Mutations in an antibody Fv directed at ribosome-binding factor A

A glutamine on a helix, flanked by proline and aliphatic side chains, marks the site where this antibody Fv meets ribosome-binding factor A from Bacteroidota. All structures and changes in binding described here are computed, and none is confirmed by measurement.

Target sequence: METIKQQRVASVIKRALSEIFVNEAKEWFGDAMITVTVVRVTADLKLAKVYLSIYGIADKNEVLKEIQILKPQIKNLMVQKIRHQLRWMPDLQFFIDDSLDYIEKIDNILNK

Starting design: VH: EVQLQQSGPELVKPGASVKVSCKASGYLEKAPVVYWVKQNHGESLEWIAYIMRFGGAPFYNQKFQGKATVTLDKSSSTAFMHLNSLTSEDSAVYYCARRRLGYFFWGQGTLVTVSA VL: QAVVTQESALTTSPGETVTLTCRSSTGAITEDSQPNWVQEKPDHLFSGLIGVGGTRNPGVPARFSGSLTGDKAVLTITGAQTEDEAIYFCALETTFNIVFGGGTKLTVL

Co-folded model of the target and the binder:
């Protein structure tokens, strides 16, 4: 069960990373669409687990690999956006979120 | 083949400035990060800065803040490093490097000689 | 400030396996330190060898491999060749710092 602090930190990180990925995904990864679906912060507030939906490219694992390699740069951009909102900057871990429900939600939005 | 092409050697006087260029072609045109590195006379390497293709301010090694300024022209796929107020301690070979998919690719180096 | 330490020099013979090490003054080298390896050949020719995540750069011979062992990053050359005589640097990258080791001069006799 997440504390109010964990939820607040997760929300701040989710917004910052969503802006970074929306603005930069085409430049990084061609036609891939990258969406931050969930951010979960550990109880000690030292780690944020970031779940991504990657759509529009055949090799999602190559996109995830590049995101993990770019972690120093992604953290730098995130810090530039949110340094005044958080006193402690958690480390990041990135995961693919392939949940069927999320994929169907994206397809419904794109079709209507 | 992919290529990083740096500008040619510079011979300058103390107090002058130089601008080193690094043009990417092919695979490296979209590399997300460009690094600049100094090779000192004793073979040691020092990181100077990096600049991200996708935004944000360049990030500098504190030792080179005020000495180096880096920029990136996306339309020509050319990165630039400007060194000001040169002294003999700035005489070195300067490299750009680009990273894509975890692979590092290095330019051929640019010799800068500050002649007393 | 982090210091990255490598052997200053190593000598090997053609066909031998040689191991180069890379240590950080700030603690164990992990995947988060993003270790990578660069070869410098004569005339200041730098080539990436082992990239972030331990993968060989395109065109790098299979005899080169990178790993994390204990607290160290390790470059292994399995079956060294005379053209492998070079200087080998390791580099570590974190969000706010990039540090090169002093380089290992490998002699192949």
């Amino acid at each position: 069960m997440e504390t109010i602090k964990q939820q607040r930190v997760a929300s701040v990180i989710k917004r910052a990373l969503s802006e970074i990925f929306v603005n930069e995904a085409k430049e990084w990864f061609g036609d891939a669409m990258i969406t931050v679906t969930v951010v979960r912060v550990t109880a000690d507030l030292k780690l944020a687990k970031v779940y991504l939906s990657i759509y529009g490219i055949a090799d999602k694992n190559e996109v995830l690999k590049e995101i993990q390699i770019l972690k120093p740069q992604i953290k730098n951009l995130m810090v530039q956006k949110i340094r005044h909102q958080l006193r402690w900057m958690p480390d990041l871990q990135f995961f693919i979120d392939d949940s069927l429900d999320y994929i169907e939600k994206i397809d419904n939005i794109l079709n209507k | 083949e992919v290529q990083l092409q740096q500008s040619g050697p510079e011979l300058v006087k103390p107090g002058a400035s130089v601008k080193v260029s690094c043009k990417a072609s092919g695979y490296l045109e979209k590399a997300p990060v460009v690094y600049w590195v100094k090779q000192n006379h004793g073979e040691s390497l020092e990181w100077i800065a990096y600049i991200m293709r996708f935004g944000g301010a360049p990030f500098y090694n504190q030792k080179f803040q005020g000495k180096a300024t880096v920029t990136l022209d996306k339309s020509s796929s050319t990165a630039f490093m400007h060194l000001n107020s040169l002294t003999s301690e700035d005489s070195a070979v300067y490299y750009c490097a680009r990273r894509r998919l975890g692979y590092f690719f290095w330019g051929q180096g640019t010799l800068v000689t500050v002649s007393a | 400030q982090a210091v990255v330490t490598q052997e200053s020099a190593l000598t090997t013979s053609p066909g031998e396996t040689v191991t180069l090490t890379c240590r950080s003054s700030t603690g164990a080298i992990t995947e988060d330190s993003q270790p990578n390896w660069v070869q410098e050949k004569p005339d200041h020719l730098f080539s990436g060898l082992i990239g972030v995540g331990g993968t060989r750069n395109p065109g790098v011979p299979a005899r080169f491999s990178g790993s994390l062992t204990g607290d160290k990053a390790v470059l292994t050359i399995t079956g060294a060749q005379t053209e492998d005589e070079a200087i080998y640097f390791c580099a570590l990258e974190t969000t706010f710092n990039i540090v090169f080791g002093g380089g290992t001069k490998l002699t192949v006799l």

Binder residues carry HC (heavy chain) or LC (light chain), and residues without a prefix belong to the target. Numbering is sequential along each chain. The glutamine, Q73, initially contacts HC V33, HC Y50, HC M52, HC R99 and LC E93, while CDR-H2 reaches across to E24, E27 and W28. Each trial is compared with the parent, the best design up to that point.

Trial 1. The variant with HC G to Y at position 55, LC V to W at position 52 and LC T to L at position 95 is predicted to bind far less tightly than the parent. In the parent, HC G55 skims E24 and L77, LC V52 rests on I69, and LC T95 lies against K75 and N76. The variant yields no reliable pose, so crowding by its larger side chains is only a possibility.

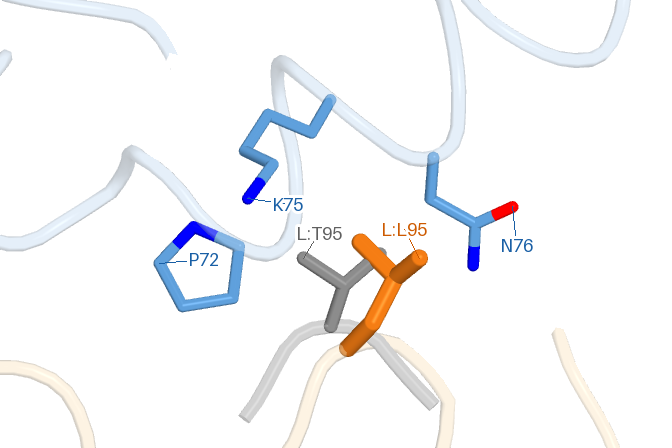
LC T to L at position 95 near P72, K75 and N76, with the old side chain gray, the new one orange and target residues blue. Each close-up shows one of several predicted models, with close polar atoms joined by dashes; some don't hold up in repeat predictions, and the text doesn't count them.

Trial 2. Binding after HC Y to H at position 50, HC G to N at position 56 and LC E to R at position 93 is predicted to be weaker. Neither new HC residue holds a contact, and the pose shifts. Q73 loses its packing with HC Y50 and HC V33 and its hydrogen bonds with LC E93 and HC R99, and the salt bridge from HC R53 to E27 breaks. New salt bridges to E62 and E66 apparently do not compensate.

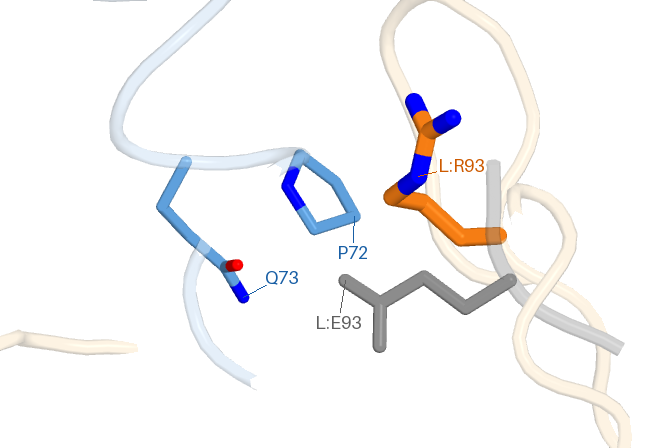
LC E to R at position 93, with P72 and Q73.

Trial 3. Calculations indicate that HC G to N at position 55, HC R to Y at position 99 and LC T to D at position 95 together strongly disfavor complex formation. HC R99, in CDR-H3, normally lies on I69 and hydrogen-bonds to Q73, a role that a rigid ring may fill poorly. No dependable pose emerges to test this.

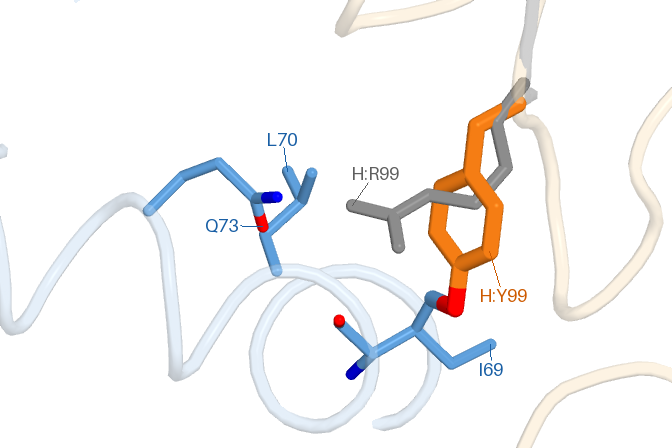
HC R to Y at position 99, with I69, L70 and Q73.

Trial 4. HC Y to L at position 50 with HC G to R at position 102 is predicted to reduce affinity. The leucine gives up the ring's contact with Q73. The arginine reaches I69 but brings positive charge close to K65, and HC L101 loses its backbone hydrogen bond to E66. These costs seem to outweigh new backbone hydrogen bonds involving I69, N76 and Q80.

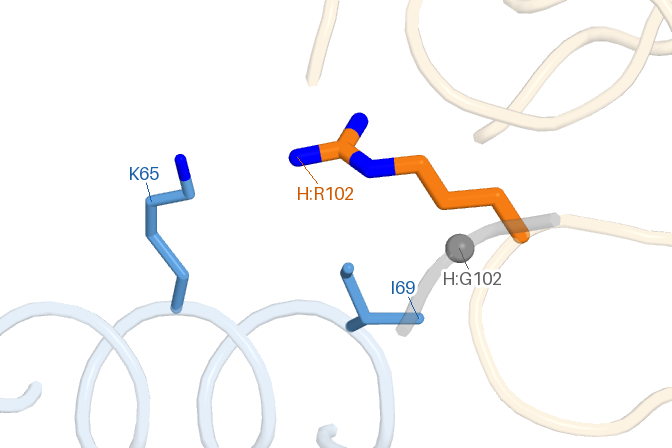
HC G to R at position 102, with K65 and I69.

Trial 5. Given LC E to Y at position 93 and LC F to K at position 96, the binder is expected to bind worse. Both lie in CDR-L3. The tyrosine stays on P72 but hydrogen-bonds to N76 instead of Q73. The lysine abandons V79, a nonpolar surface better suited to phenylalanine, and LC T95 comes away from K75 and N76.

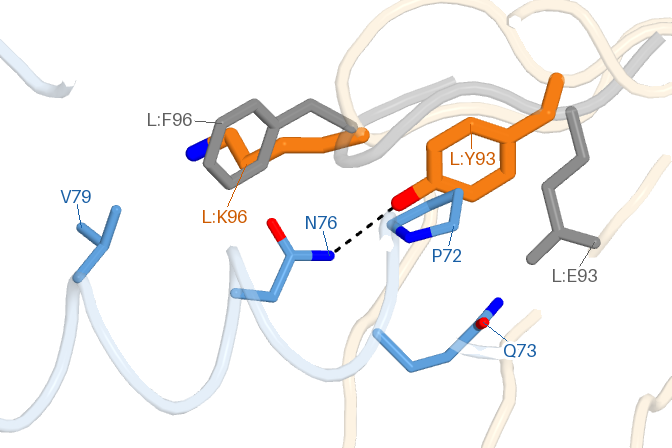
LC E to Y at position 93 and LC F to K at position 96, with P72, Q73, N76 and V79.

Trial 6. When HC F to P at position 54, LC E to A at position 93 and LC F to G at position 96 are introduced, predicted binding is weakened. The proline trades contacts with E24, W28, L70 and L77 for one with E27, while HC M52 gains packing on W28 and HC R53 a backbone hydrogen bond to it. The shortened CDR-L3 residues release P72, Q73 and V79, and LC T95 again loses its contacts. The resemblance to trial 5 suggests that the light chain bears the cost.

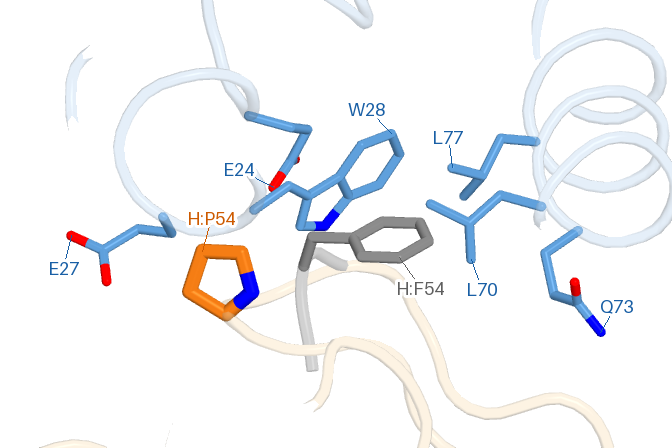
HC F to P at position 54, with E24, E27, W28, L70 and L77.

Trial 7. The variant with LC D to Q at position 32 and LC T to L at position 95 is predicted to bind less tightly. The leucine keeps K75 and N76, adding P72 and a backbone hydrogen bond to N76, but LC F96 leaves V79. The neutral glutamine in CDR-L1 forfeits the salt bridge to K71, which may matter more than relief from the like charge of D91.

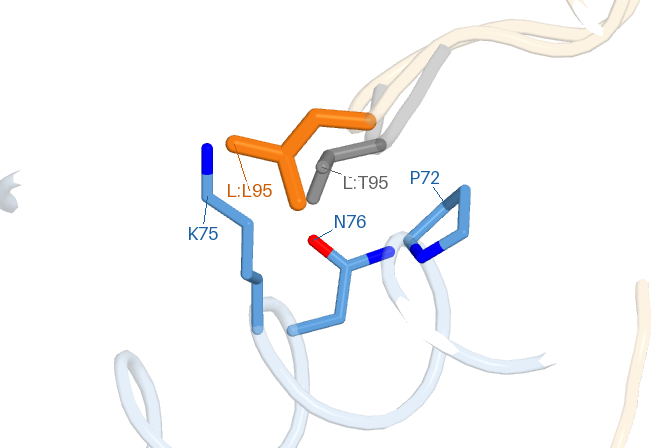
LC T to L at position 95, with P72, K75 and N76.

Trial 8. Binding after HC M to L at position 52, HC A to T at position 57 and HC L to R at position 101 is computed to be stronger, and this variant becomes the parent. The leucine retains Q73 and L77, and the threonine, larger than alanine, now reaches L77. HC F59 settles on L77 and Q80, and HC P32 on W28. The arginine only grazes E66 and I69, losing the earlier backbone hydrogen bond. Fuller burial of L77 is a plausible explanation, although no mutation is tested alone.

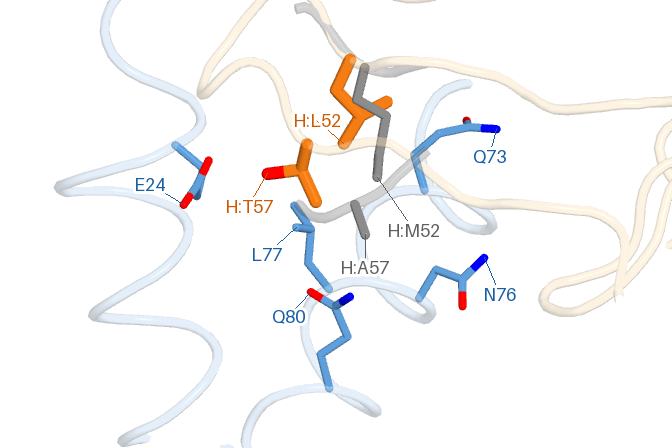
HC M to L at position 52 and HC A to T at position 57, with Q73, L77 and Q80.

Trial 9. Calculations indicate that HC Y to I at position 50, HC F to W at position 54 and LC Q to T at position 34 strongly disfavor the complex. In the parent, HC Y50 hydrogen-bonds to N76, HC F54 lies on E24 and W28, and LC Q34 hydrogen-bonds to the I69 backbone. Isoleucine lacks the hydroxyl and threonine the reach for those bonds, but without a credible pose the cause stays open.

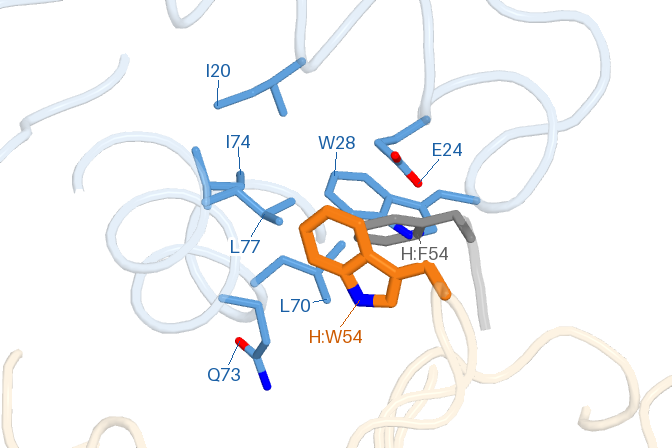
HC F to W at position 54, with E24, W28, L70 and L77.

Trial 10. HC L to I at position 52, HC T to R at position 57 and LC V to L at position 52 are together predicted to reduce affinity. The new residues keep the same partners among Q73, L77 and I69. Only the packing of HC F59 on L77 disappears, so the contacts explain little of the decline.

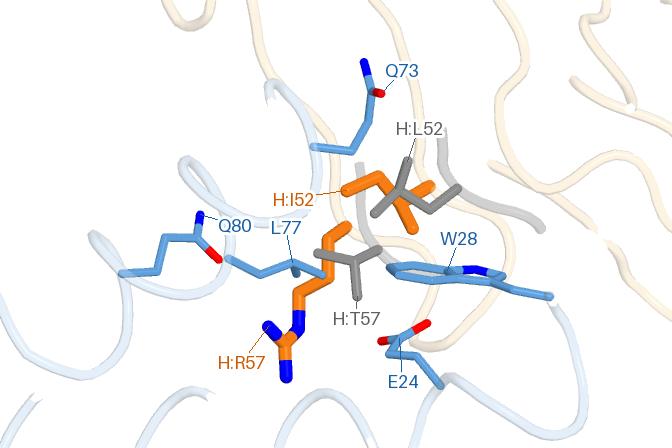
HC L to I at position 52 and HC T to R at position 57, with W28, Q73 and L77.

Trial 11. Given HC F to P at position 54 and LC G to N at position 54, the binder is expected to bind far better, and both mutations are carried forward. The proline moves from E24 and W28 to E27, and the HC R53 backbone hydrogen-bonds to W28, as in trial 6, but now with CDR-L3 intact. Proline restricts the backbone and may hold CDR-H2 in a shape suited to this bond. LC N54 makes no stable contact, though an indirect contribution cannot be excluded.

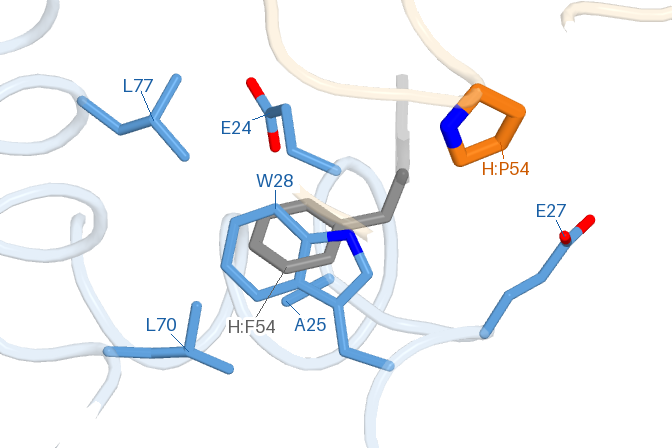
HC F to P at position 54, with E24, E27 and W28.

Trial 12. When HC P to G at position 54 and HC T to S at position 57 are introduced, modelled binding is weakened. The smaller residues only brush E27 and L77. W28 loses both HC L52 packing and the HC R53 backbone bond, although HC G55 gains a backbone bond to E24. A more flexible loop would fit these changes.

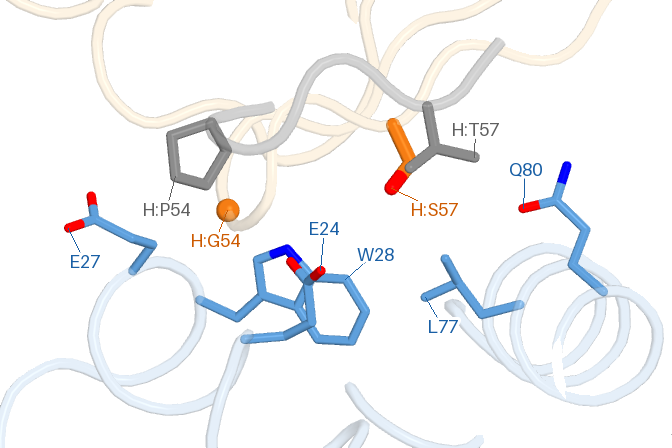
HC P to G at position 54 and HC T to S at position 57, with E27, W28 and L77.

Trial 13. The variant with HC R to K at position 101 and LC T to Y at position 95 is predicted to bind about as tightly as the parent, which is retained. HC R101 forms a salt bridge with E66 in this parent, and lysine does not reproduce it. The tyrosine keeps K75 and N76 and adds V79. The effects may cancel, or both may be small.

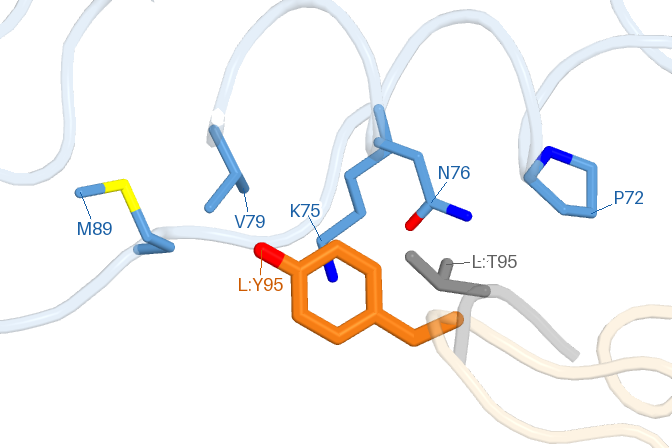
LC T to Y at position 95, with K75, N76 and V79.

Trial 14. Binding after HC P to T at position 54 and HC G to L at position 102 is expected to be weaker. The threonine hydrogen-bonds to E24 and W28, the leucine remains marginal to I69, and salt bridges form from HC R99 to E66 and HC R101 to E62. However, the bonds from HC R53 to W28 and HC R99 to Q73 are lost, as is LC Q34 packing on P72. The original contacts appear more valuable than their replacements.

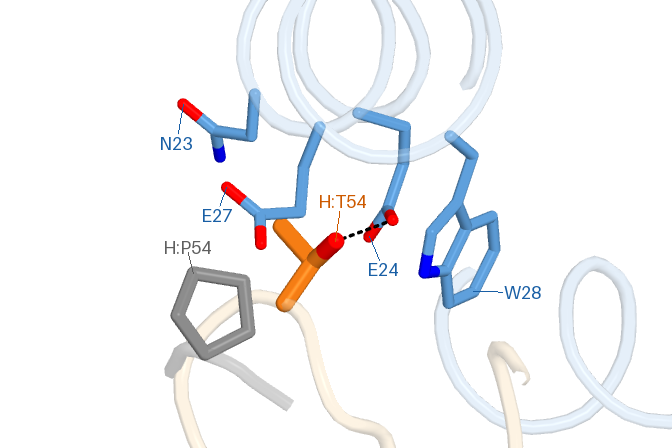
HC P to T at position 54, with E24, E27 and W28.

Trial 15. Calculations indicate that HC L to D at position 52, LC D to V at position 32 and LC E to L at position 93 strongly disfavor association. No trustworthy pose is obtained. In the parent's arrangement, these mutations would bury a charge among W28, Q73 and L77 and remove polar partners of K71 and Q73.

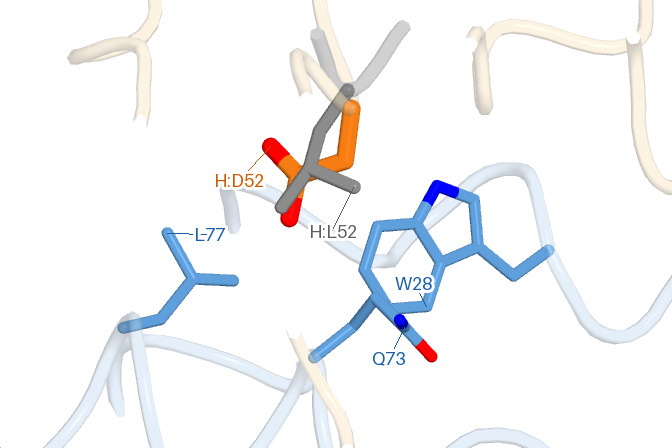
HC L to D at position 52, with the variant laid onto the parent's pose beside W28, Q73 and L77.

Trial 16. HC P to D at position 54, HC F to V at position 59 and HC G to A at position 102 are predicted to reduce affinity sharply. The aspartate touches W28 but sits near the like-charged E27, and the HC R53 backbone bond is lost again. The valine no longer covers N76, L77 and Q80, and HC Y50 loses its bond to N76. The alanine makes little contact, so repulsion and lost packing are the likelier causes.

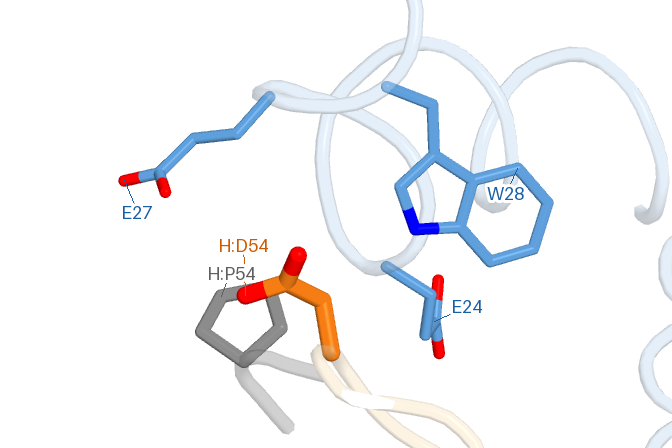
HC P to D at position 54, with E24, E27 and W28.

Trial 17. Given HC R to N at position 53, LC T to L at position 94 and LC T to I at position 95, the binder is expected to bind much as before, and the parent stands. The asparagine loses the E27 salt bridge but keeps the backbone bond to W28, suggesting that the salt bridge is dispensable here. LC L94 stays at the edge of P72, and LC I95 retains K75 packing and the backbone bond to N76.

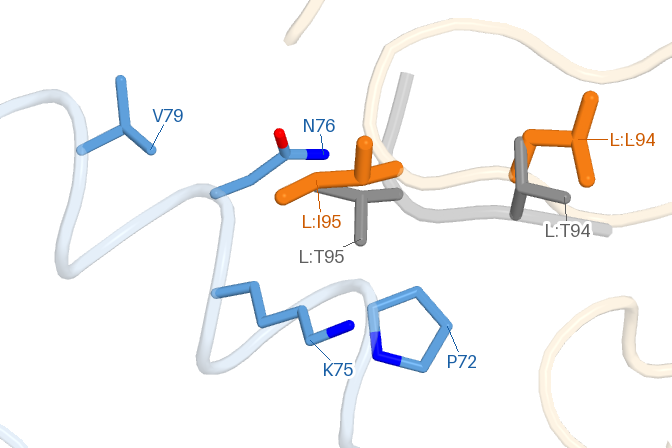
LC T to L at position 94 and LC T to I at position 95, with P72, K75 and N76.

The best design is that of trial 11, predicted to bind far better than the start and modelled with a confident interface. It carries HC L52, HC P54, HC T57, HC R101 and LC N54.

Final design: VH: EVQLQQSGPELVKPGASVKVSCKASGYLEKAPVVYWVKQNHGESLEWIAYILRPGGTPFYNQKFQGKATVTLDKSSSTAFMHLNSLTSEDSAVYYCARRRRGYFFWGQGTLVTVSA VL: QAVVTQESALTTSPGETVTLTCRSSTGAITEDSQPNWVQEKPDHLFSGLIGVGNTRNPGVPARFSGSLTGDKAVLTITGAQTEDEAIYFCALETTFNIVFGGGTKLTVL

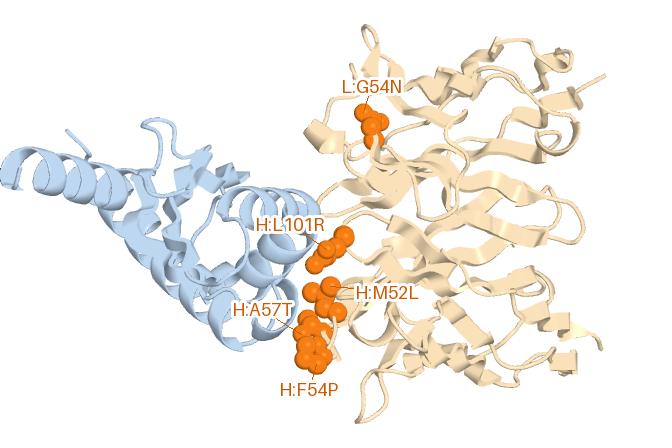
The final complex, with the target pale blue, the binder pale orange and side chains that differ from the start as orange spheres.

The predictions favor a binder that encloses Q73, with the ring of HC Y50 against it and hydrogen bonds from HC R99 and LC E93. Around this center they favor close, largely nonpolar packing from HC L52, HC T57 and HC F59 over L77, and from LC F96 on V79. Beside E27 they favor proline at HC position 54, probably because it supports the neighboring backbone bond to W28. An acid at LC position 32 complements K71, and LC Q34 reaches the I69 backbone. HC positions 53 and 101 and LC positions 94 and 95 appear more tolerant.

The predictions argue against acids at HC positions 52 and 54, positive charge near K65, shrinking the aromatics that cover the helix, and trading the bonds to Q73 for outlying salt bridges. Because every trial combines mutations, these preferences for individual positions remain inferences.